Interviewer: The target is a TonB C-terminal domain-containing protein from Xanthomonadaceae, possibly just one domain of it: MPACKTPAPDLSPFVVVVQLDAAGRIGRTWRKGNSPLSICVQKTLQGRQLPAPPQTPFLTSFELSFK

The starting design is an antibody Fv: VH: EVQLVQSGAEVKKPGSSVKVSCKASGYTFSYYAISWVRQAPGQGLEWMGEIMPLIGFTYYAQKFQGRVTITADESTSTAYMELSSLRSEDTAVYYCARVSGLVPGLFEYWGQGTLVTVSS VL: NFMLTQPHSVSESPGKTVTISCTRSSGSIGDDDVQWYQQRPGSAPTTVIYRDSERPSGVPDRFSGSIDSSSNSASLTISGLKTEDEADYYCQSGDDSLQRGVFGGGTKLTVL

How does it sit on the target?

Designer: Every structure and binding outcome discussed here is computed, not measured. I use H: and L: for the antibody's heavy and light chains, each numbered sequentially, and no prefix for the target.

The antibody mainly covers the target's strands around Arg28 and Trp30. H:Glu50 forms a salt bridge with Arg28 and a hydrogen bond to Trp30, while H:Ala33 and H:Met52 lie against that tryptophan. Other heavy-chain side chains cover Val17 and Leu59. In CDR-L3, L:Asp96 also pairs with Arg28, and its neighbours reach the helix carrying Ile39 and Lys43.

Interviewer: Take each variant against the parent sequence, meaning the best design so far. What does H:Tyr32Trp do?

Designer: By the model, it is about as likely to bind, so the parent sequence stays. This CDR-H1 tyrosine only grazes Gln19 and Pro57. The larger tryptophan rests on Pro57, but H:Leu102 loses Gln19, so the changes may offset each other.

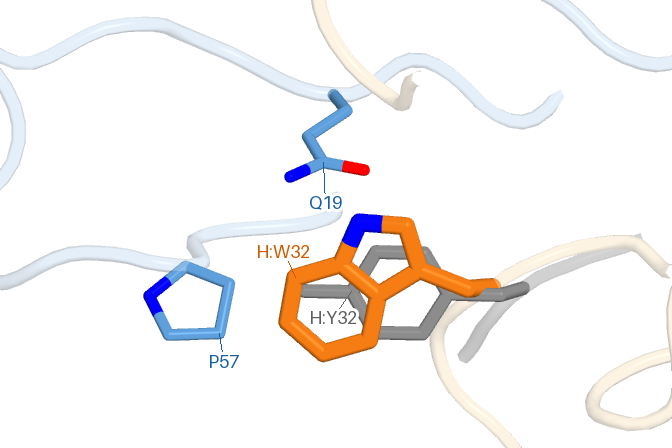
H:Tyr32Trp beside Gln19 and Pro57, with the old side chain gray, the new one orange and target residues blue. In every panel, a dashed line is a polar contact in that particular model; the text follows the consensus of the predictions, so the two can differ.

Interviewer: What about H:Pro104Tyr/L:Asp96Thr?

Designer: The pair is predicted to be more likely to bind and becomes the parent sequence. In CDR-H3, proline hardly reaches Gly27 and Arg28, whereas tyrosine lies against Arg28 and Gln46. L:Thr96 gives up the aspartate's bonds to Arg28 and Thr29, instead meeting Gln42 and Lys43 and bonding to Arg31 through its backbone. An aromatic ring suits arginine's flat charged group, but neither substitution can be credited alone.

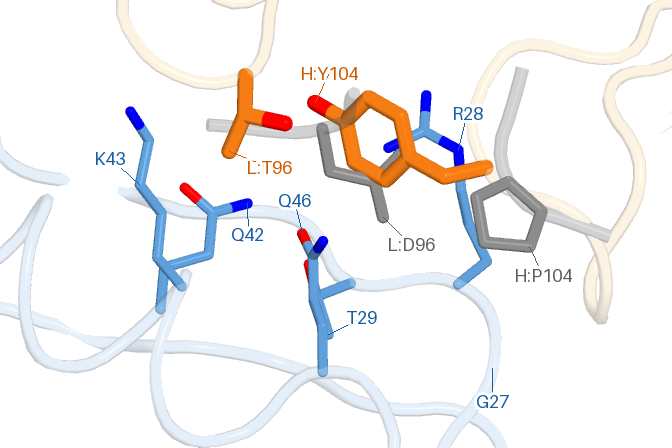
L:Asp96Thr and H:Pro104Tyr with Gly27, Arg28, Thr29, Gln42, Lys43 and Gln46.

Interviewer: And H:Tyr104Pro/L:Gln99Arg?

Designer: That variant is less likely to bind, by the model. Proline contacts Gly27 and Arg28 but misses Gln46. L:Gln99 lies against Arg31 and hydrogen-bonds to its backbone, while the arginine replacing it merely brushes Asn34. Either loss could matter.

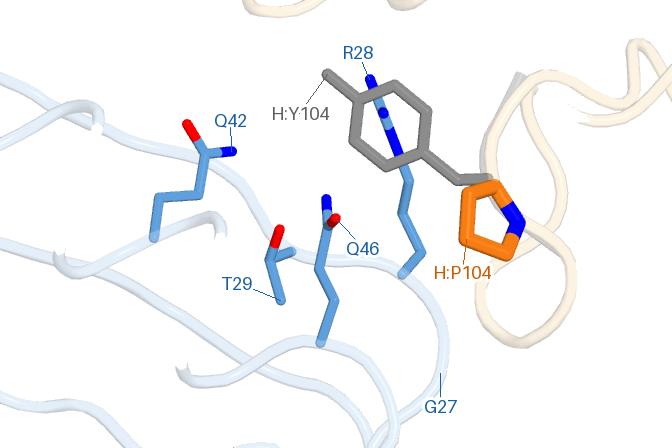
H:Tyr104Pro with Gly27, Arg28, Thr29, Gln42 and Gln46.

Interviewer: How does H:Ser100Phe fare?

Designer: The model rates it less likely to bind. This CDR-H3 serine only skims Arg28, and phenylalanine finds no stable partner on the target. H:Val99 also loses Arg28 and H:Tyr104 loses Gln46, suggesting that the bulky ring disturbs the loop.

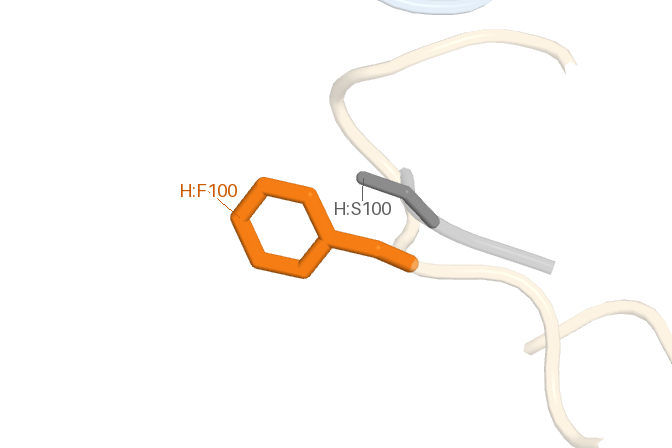
H:Ser100Phe, with no target residue near enough to draw.

Interviewer: What happens with H:Phe57Tyr/L:Gln99Lys?

Designer: Predicted binding becomes far less likely. In CDR-H2, the ring at H:57 moves from Arg31 and Lys32 to Trp30, and H:Glu50 loses its hydrogen bond to that tryptophan. The lysine bonds to Asn34, but replaces glutamine's hydrogen bond to Arg31 with a positive charge near that arginine. Repulsion and the shifted ring may both contribute.

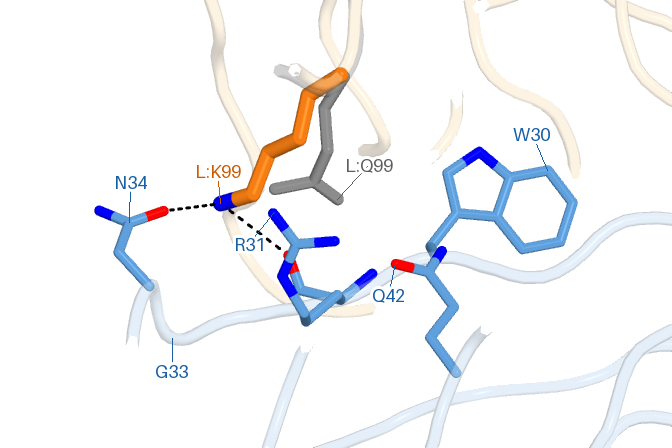
L:Gln99Lys with Trp30, Arg31, Gly33, Asn34 and Gln42.

Interviewer: What about L:Ser97Ile?

Designer: The computed likelihood of binding is essentially unchanged, and serine stays. Both residues bond to Arg31 through their backbone. Isoleucine exchanges a hydrogen bond to Lys43 for packing against Ile39 and Lys43, apparently an even trade.

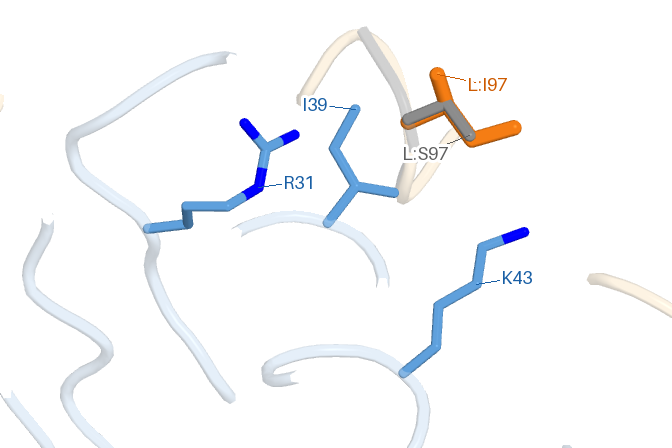
L:Ser97Ile beside Arg31, Ile39 and Lys43.

Interviewer: And H:Glu50Lys/H:Tyr59Gln?

Designer: It is far less likely to bind, by the model. In the parent sequence, H:Glu50 holds Arg28 and Trp30, while H:Tyr59 touches Trp30 and bonds to the backbone of Arg31. The variant cannot be placed reliably, so its contacts are unknown. Lysine facing Arg28 would plausibly be repelled, though the tyrosine's ring goes too.

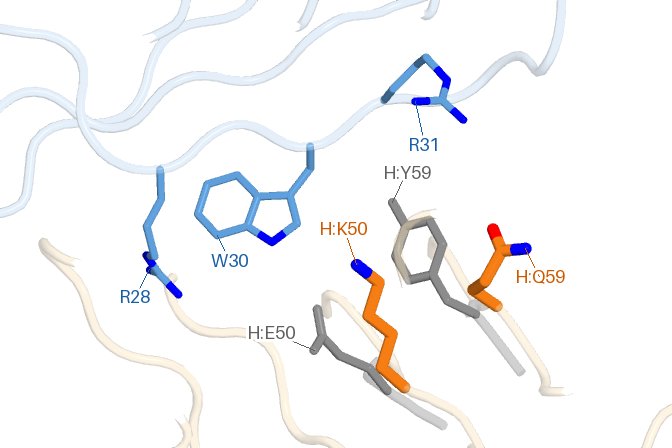
H:Glu50Lys/H:Tyr59Gln with Arg28, Trp30 and Arg31.

Interviewer: What does H:Tyr31Leu do?

Designer: The model finds it about equally likely to bind, so it is not carried forward. Leucine covers Pro57 and Leu59 as tyrosine does, although H:Leu54 loses Leu59. This CDR-H1 position seems content with a nonpolar surface, aromatic or otherwise.

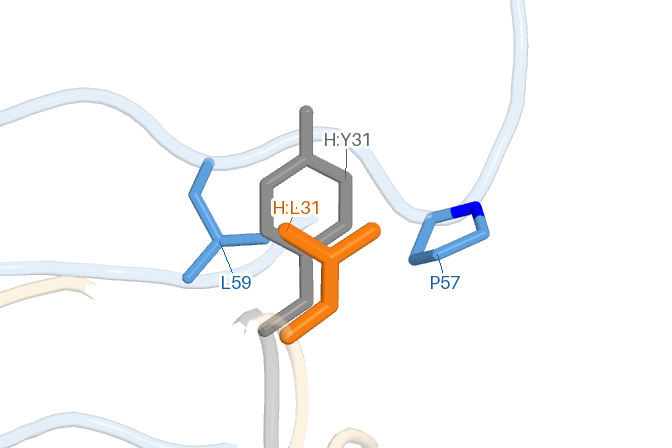
H:Tyr31Leu beside Pro57 and Leu59.

Interviewer: How about H:Ile55Val?

Designer: This one is more likely to bind, by the model, and becomes the parent sequence. Valine keeps isoleucine's contact with Val17 despite being one carbon smaller, and nearby H:Phe57 gains Val15 and Trp30. The shorter side chain may let CDR-H2 settle more closely onto the strands.

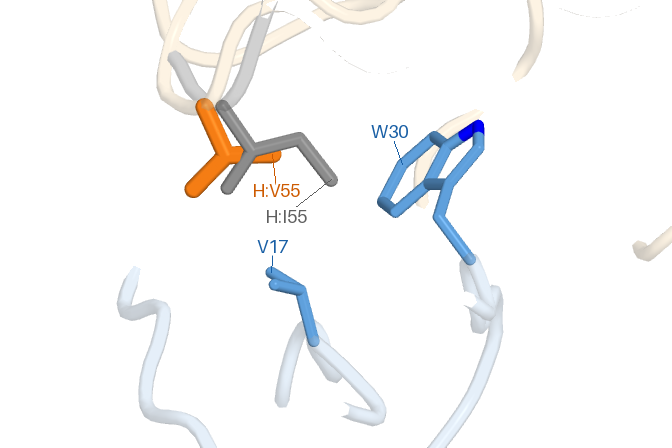
H:Ile55Val beside Val17 and Trp30.

Interviewer: What happens with H:Glu50Leu?

Designer: It is predicted to be far less likely to bind, and no dependable arrangement of the complex emerges. Leucine is roughly glutamate's size but can form neither the salt bridge to Arg28 nor the hydrogen bond to Trp30. As a lone substitution, it isolates the importance of H:Glu50, probably through those polar bonds.

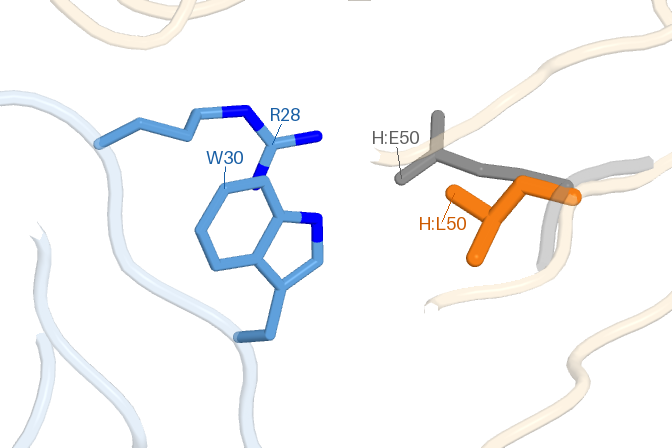
H:Glu50Leu with Arg28 and Trp30, the variant overlaid on the earlier design's pose.

Interviewer: And H:Tyr32Leu/H:Glu50Gln?

Designer: By the model, this is also far less likely to bind, with no trustworthy placement. It removes the tyrosine resting on Pro57 and the charge facing Arg28. Glutamine can still hydrogen-bond, which hints that the charge matters, but the second substitution prevents a clean conclusion.

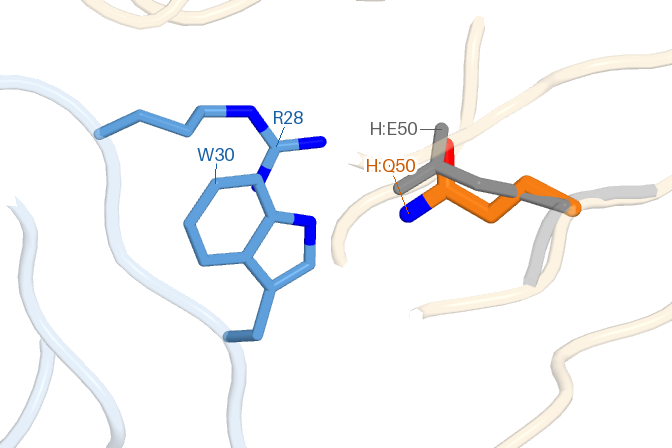
H:Glu50Gln with Arg28 and Trp30, the variant superimposed on the earlier design's pose.

Interviewer: What about H:Tyr32Ile/H:Glu50Val?

Designer: Binding is again computed to be far less likely, and the pose is too uncertain to read. Valine cannot supply glutamate's bonds to Arg28 and Trp30, which may be explanation enough. Whether isoleucine can replace tyrosine against Pro57 remains open.

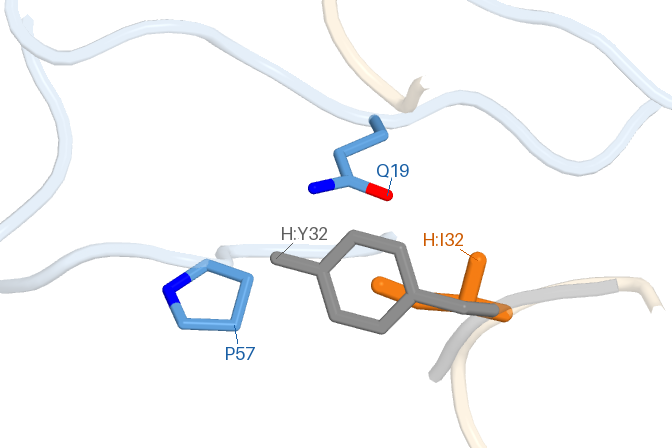
H:Tyr32Ile with Gln19 and Pro57, the variant overlaid on the earlier design's pose.

Interviewer: How does H:Val99Ala/L:Thr96Asp fare?

Designer: The model makes it more likely to bind, and both substitutions enter the parent sequence. Alanine only grazes Arg28, where valine presses against it. The returning aspartate gives up threonine's contacts with Arg31 and Lys43, but forms a salt bridge with Arg28 and hydrogen bonds to Thr29 and Gln42. L:Asp95 regains Lys43 and L:Leu98 regains Ile39, while L:Gln99 lets go of Arg31. A second acid suits Arg28, and alanine may give it room, but their contributions cannot be separated.

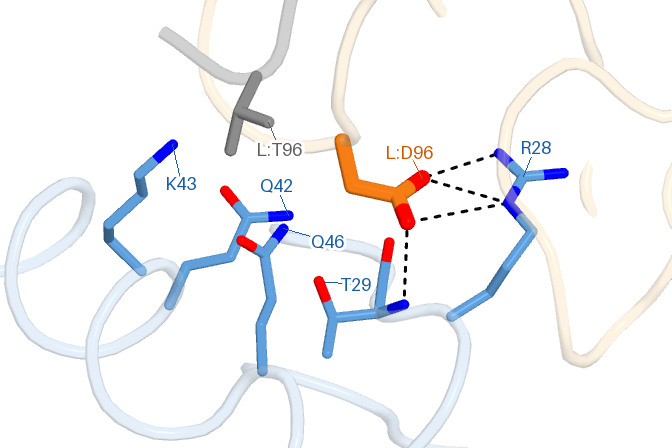
L:Thr96Asp with Arg28, Thr29, Gln42, Lys43 and Gln46.

Interviewer: What does H:Phe57Tyr/H:Leu102Asp do?

Designer: It leaves the antibody less likely to bind, by the model. Tyrosine keeps Trp30, Arg31 and Lys32 but loses Val15. In CDR-H3, leucine lies against Gln19 and Asp21, whereas aspartate makes only glancing contacts and brings a negative charge near Asp21. Both substitutions add polarity where nonpolar packing may be preferred.

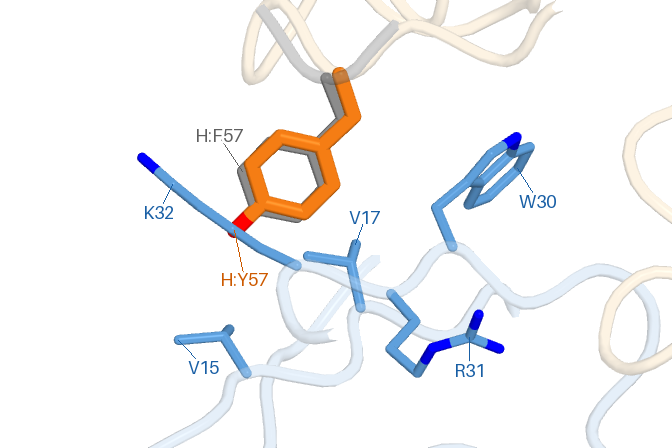
H:Phe57Tyr with Val15, Val17, Trp30, Arg31 and Lys32.

Interviewer: And H:Glu50Leu/H:Leu102Ala?

Designer: That pair is far less likely to bind in the prediction, and has no reliable pose. It removes the acid serving Arg28 and Trp30 and shortens the side chain covering Gln19 and Asp21. H:Glu50Leu causes a large drop by itself, so this says little about alanine.

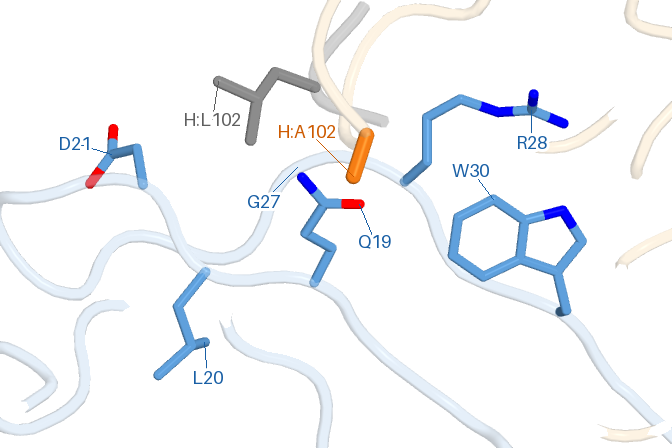
H:Leu102Ala with Gln19, Leu20, Asp21, Gly27, Arg28 and Trp30, the variant placed on the earlier design's pose.

Interviewer: How about H:Ser100Gln?

Designer: The model judges it far less likely to bind. In this parent sequence, the serine's backbone hydrogen-bonds to Arg28. Glutamine makes no lasting target contact, and neighbouring H:Gly101 loses its backbone-to-backbone bond with Arg28. As with phenylalanine, a larger side chain seems to distort the loop.

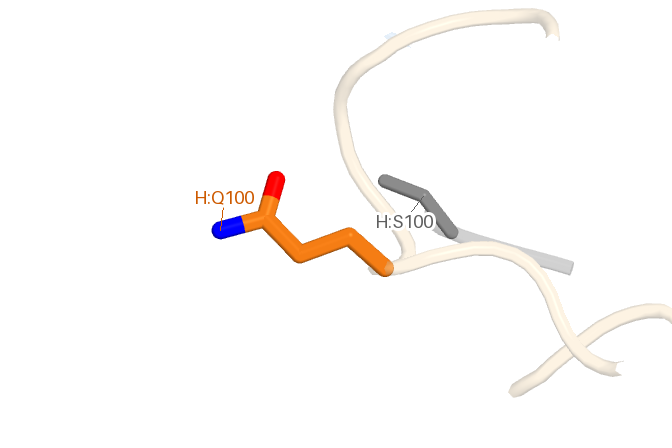
H:Ser100Gln, with no target residue close enough to show.

Interviewer: What does L:Ser97Ile do in the current parent sequence?

Designer: It is about as likely to bind, by the model, and is not kept. The backbone bond to Arg31 and the contact with Lys43 persist, and isoleucine adds Gln42 and Gln46. However, L:Asp95 loses its salt bridge and L:Leu98 loses Ile39, perhaps cancelling the gain.

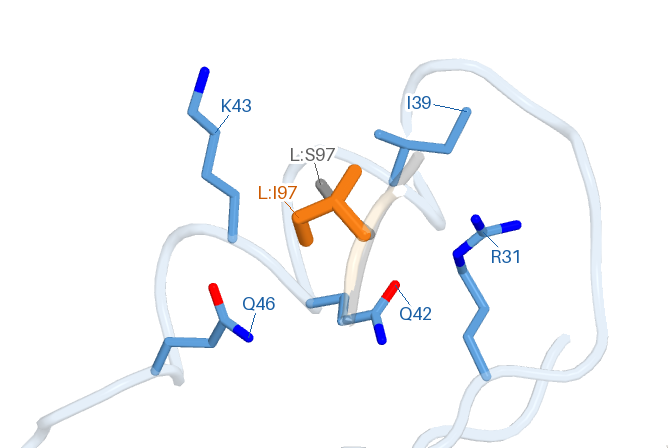
L:Ser97Ile with Arg31, Ile39, Gln42, Lys43 and Gln46.

Interviewer: And H:Val103Gln/L:Asp95Glu?

Designer: The prediction is that it is less likely to bind. Position H:103 scarcely meets Arg28 with either residue. Glutamate at L:95 keeps the charge but loses the salt bridge to Lys43, and L:Asp96 loses its bonds to Arg28 and Thr29. The longer acid may unsettle CDR-L3, though the heavy-chain substitution could contribute.

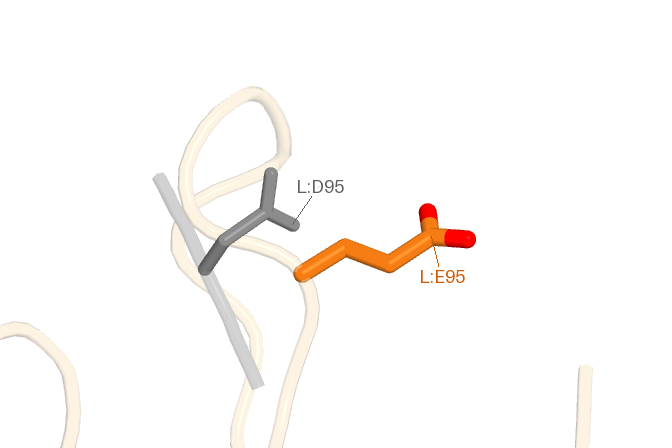
L:Asp95Glu, with the old binder overlaid on the new pose and no target residue near enough to draw.

Interviewer: Which design ranks highest overall?

Designer: The one carrying H:Ile55Val/H:Val99Ala/H:Pro104Tyr, with L:96 back at its starting aspartate. By the model, it is far more likely to bind than the starting design, and its interface is predicted with confidence.

Its sequence is: VH: EVQLVQSGAEVKKPGSSVKVSCKASGYTFSYYAISWVRQAPGQGLEWMGEIMPLVGFTYYAQKFQGRVTITADESTSTAYMELSSLRSEDTAVYYCARASGLVYGLFEYWGQGTLVTVSS VL: NFMLTQPHSVSESPGKTVTISCTRSSGSIGDDDVQWYQQRPGSAPTTVIYRDSERPSGVPDRFSGSIDSSSNSASLTISGLKTEDEADYYCQSGDDSLQRGVFGGGTKLTVL

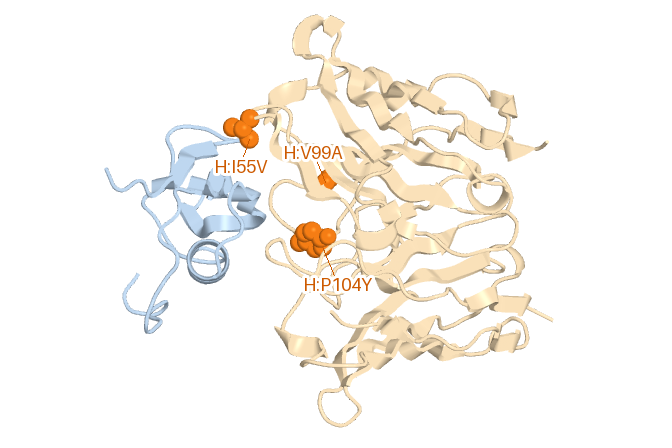
The whole final complex, with the target pale blue, the binder pale orange and side chains that differ from the start as orange spheres.

Interviewer: So what does this target want from a binder?

Designer: The predictions favor an interface built around Arg28 and Trp30. The clearest need is glutamate at H:50, which engages both. Arg28 is further surrounded by an acid at L:96, an aromatic ring at H:104 and a small residue at H:99, although the support for those comes from paired substitutions. A small serine at H:100 appears to let the CDR-H3 backbone bond to Arg28.

Across Val15, Val17 and Trp30, they favor closely fitting nonpolar side chains, with valine at H:55 and phenylalanine at H:57. Leucine at H:102 covers Gln19 and Asp21, and aspartate at L:95 pairs with Lys43. Positions H:31, H:32 and L:97 tolerate the hydrophobic replacements tried singly, without a clear gain.

They argue against replacing H:Glu50 or enlarging H:Ser100. More tentatively, they discourage extra polarity at H:57 and H:102, a positive charge at L:99, and a longer acid at L:95.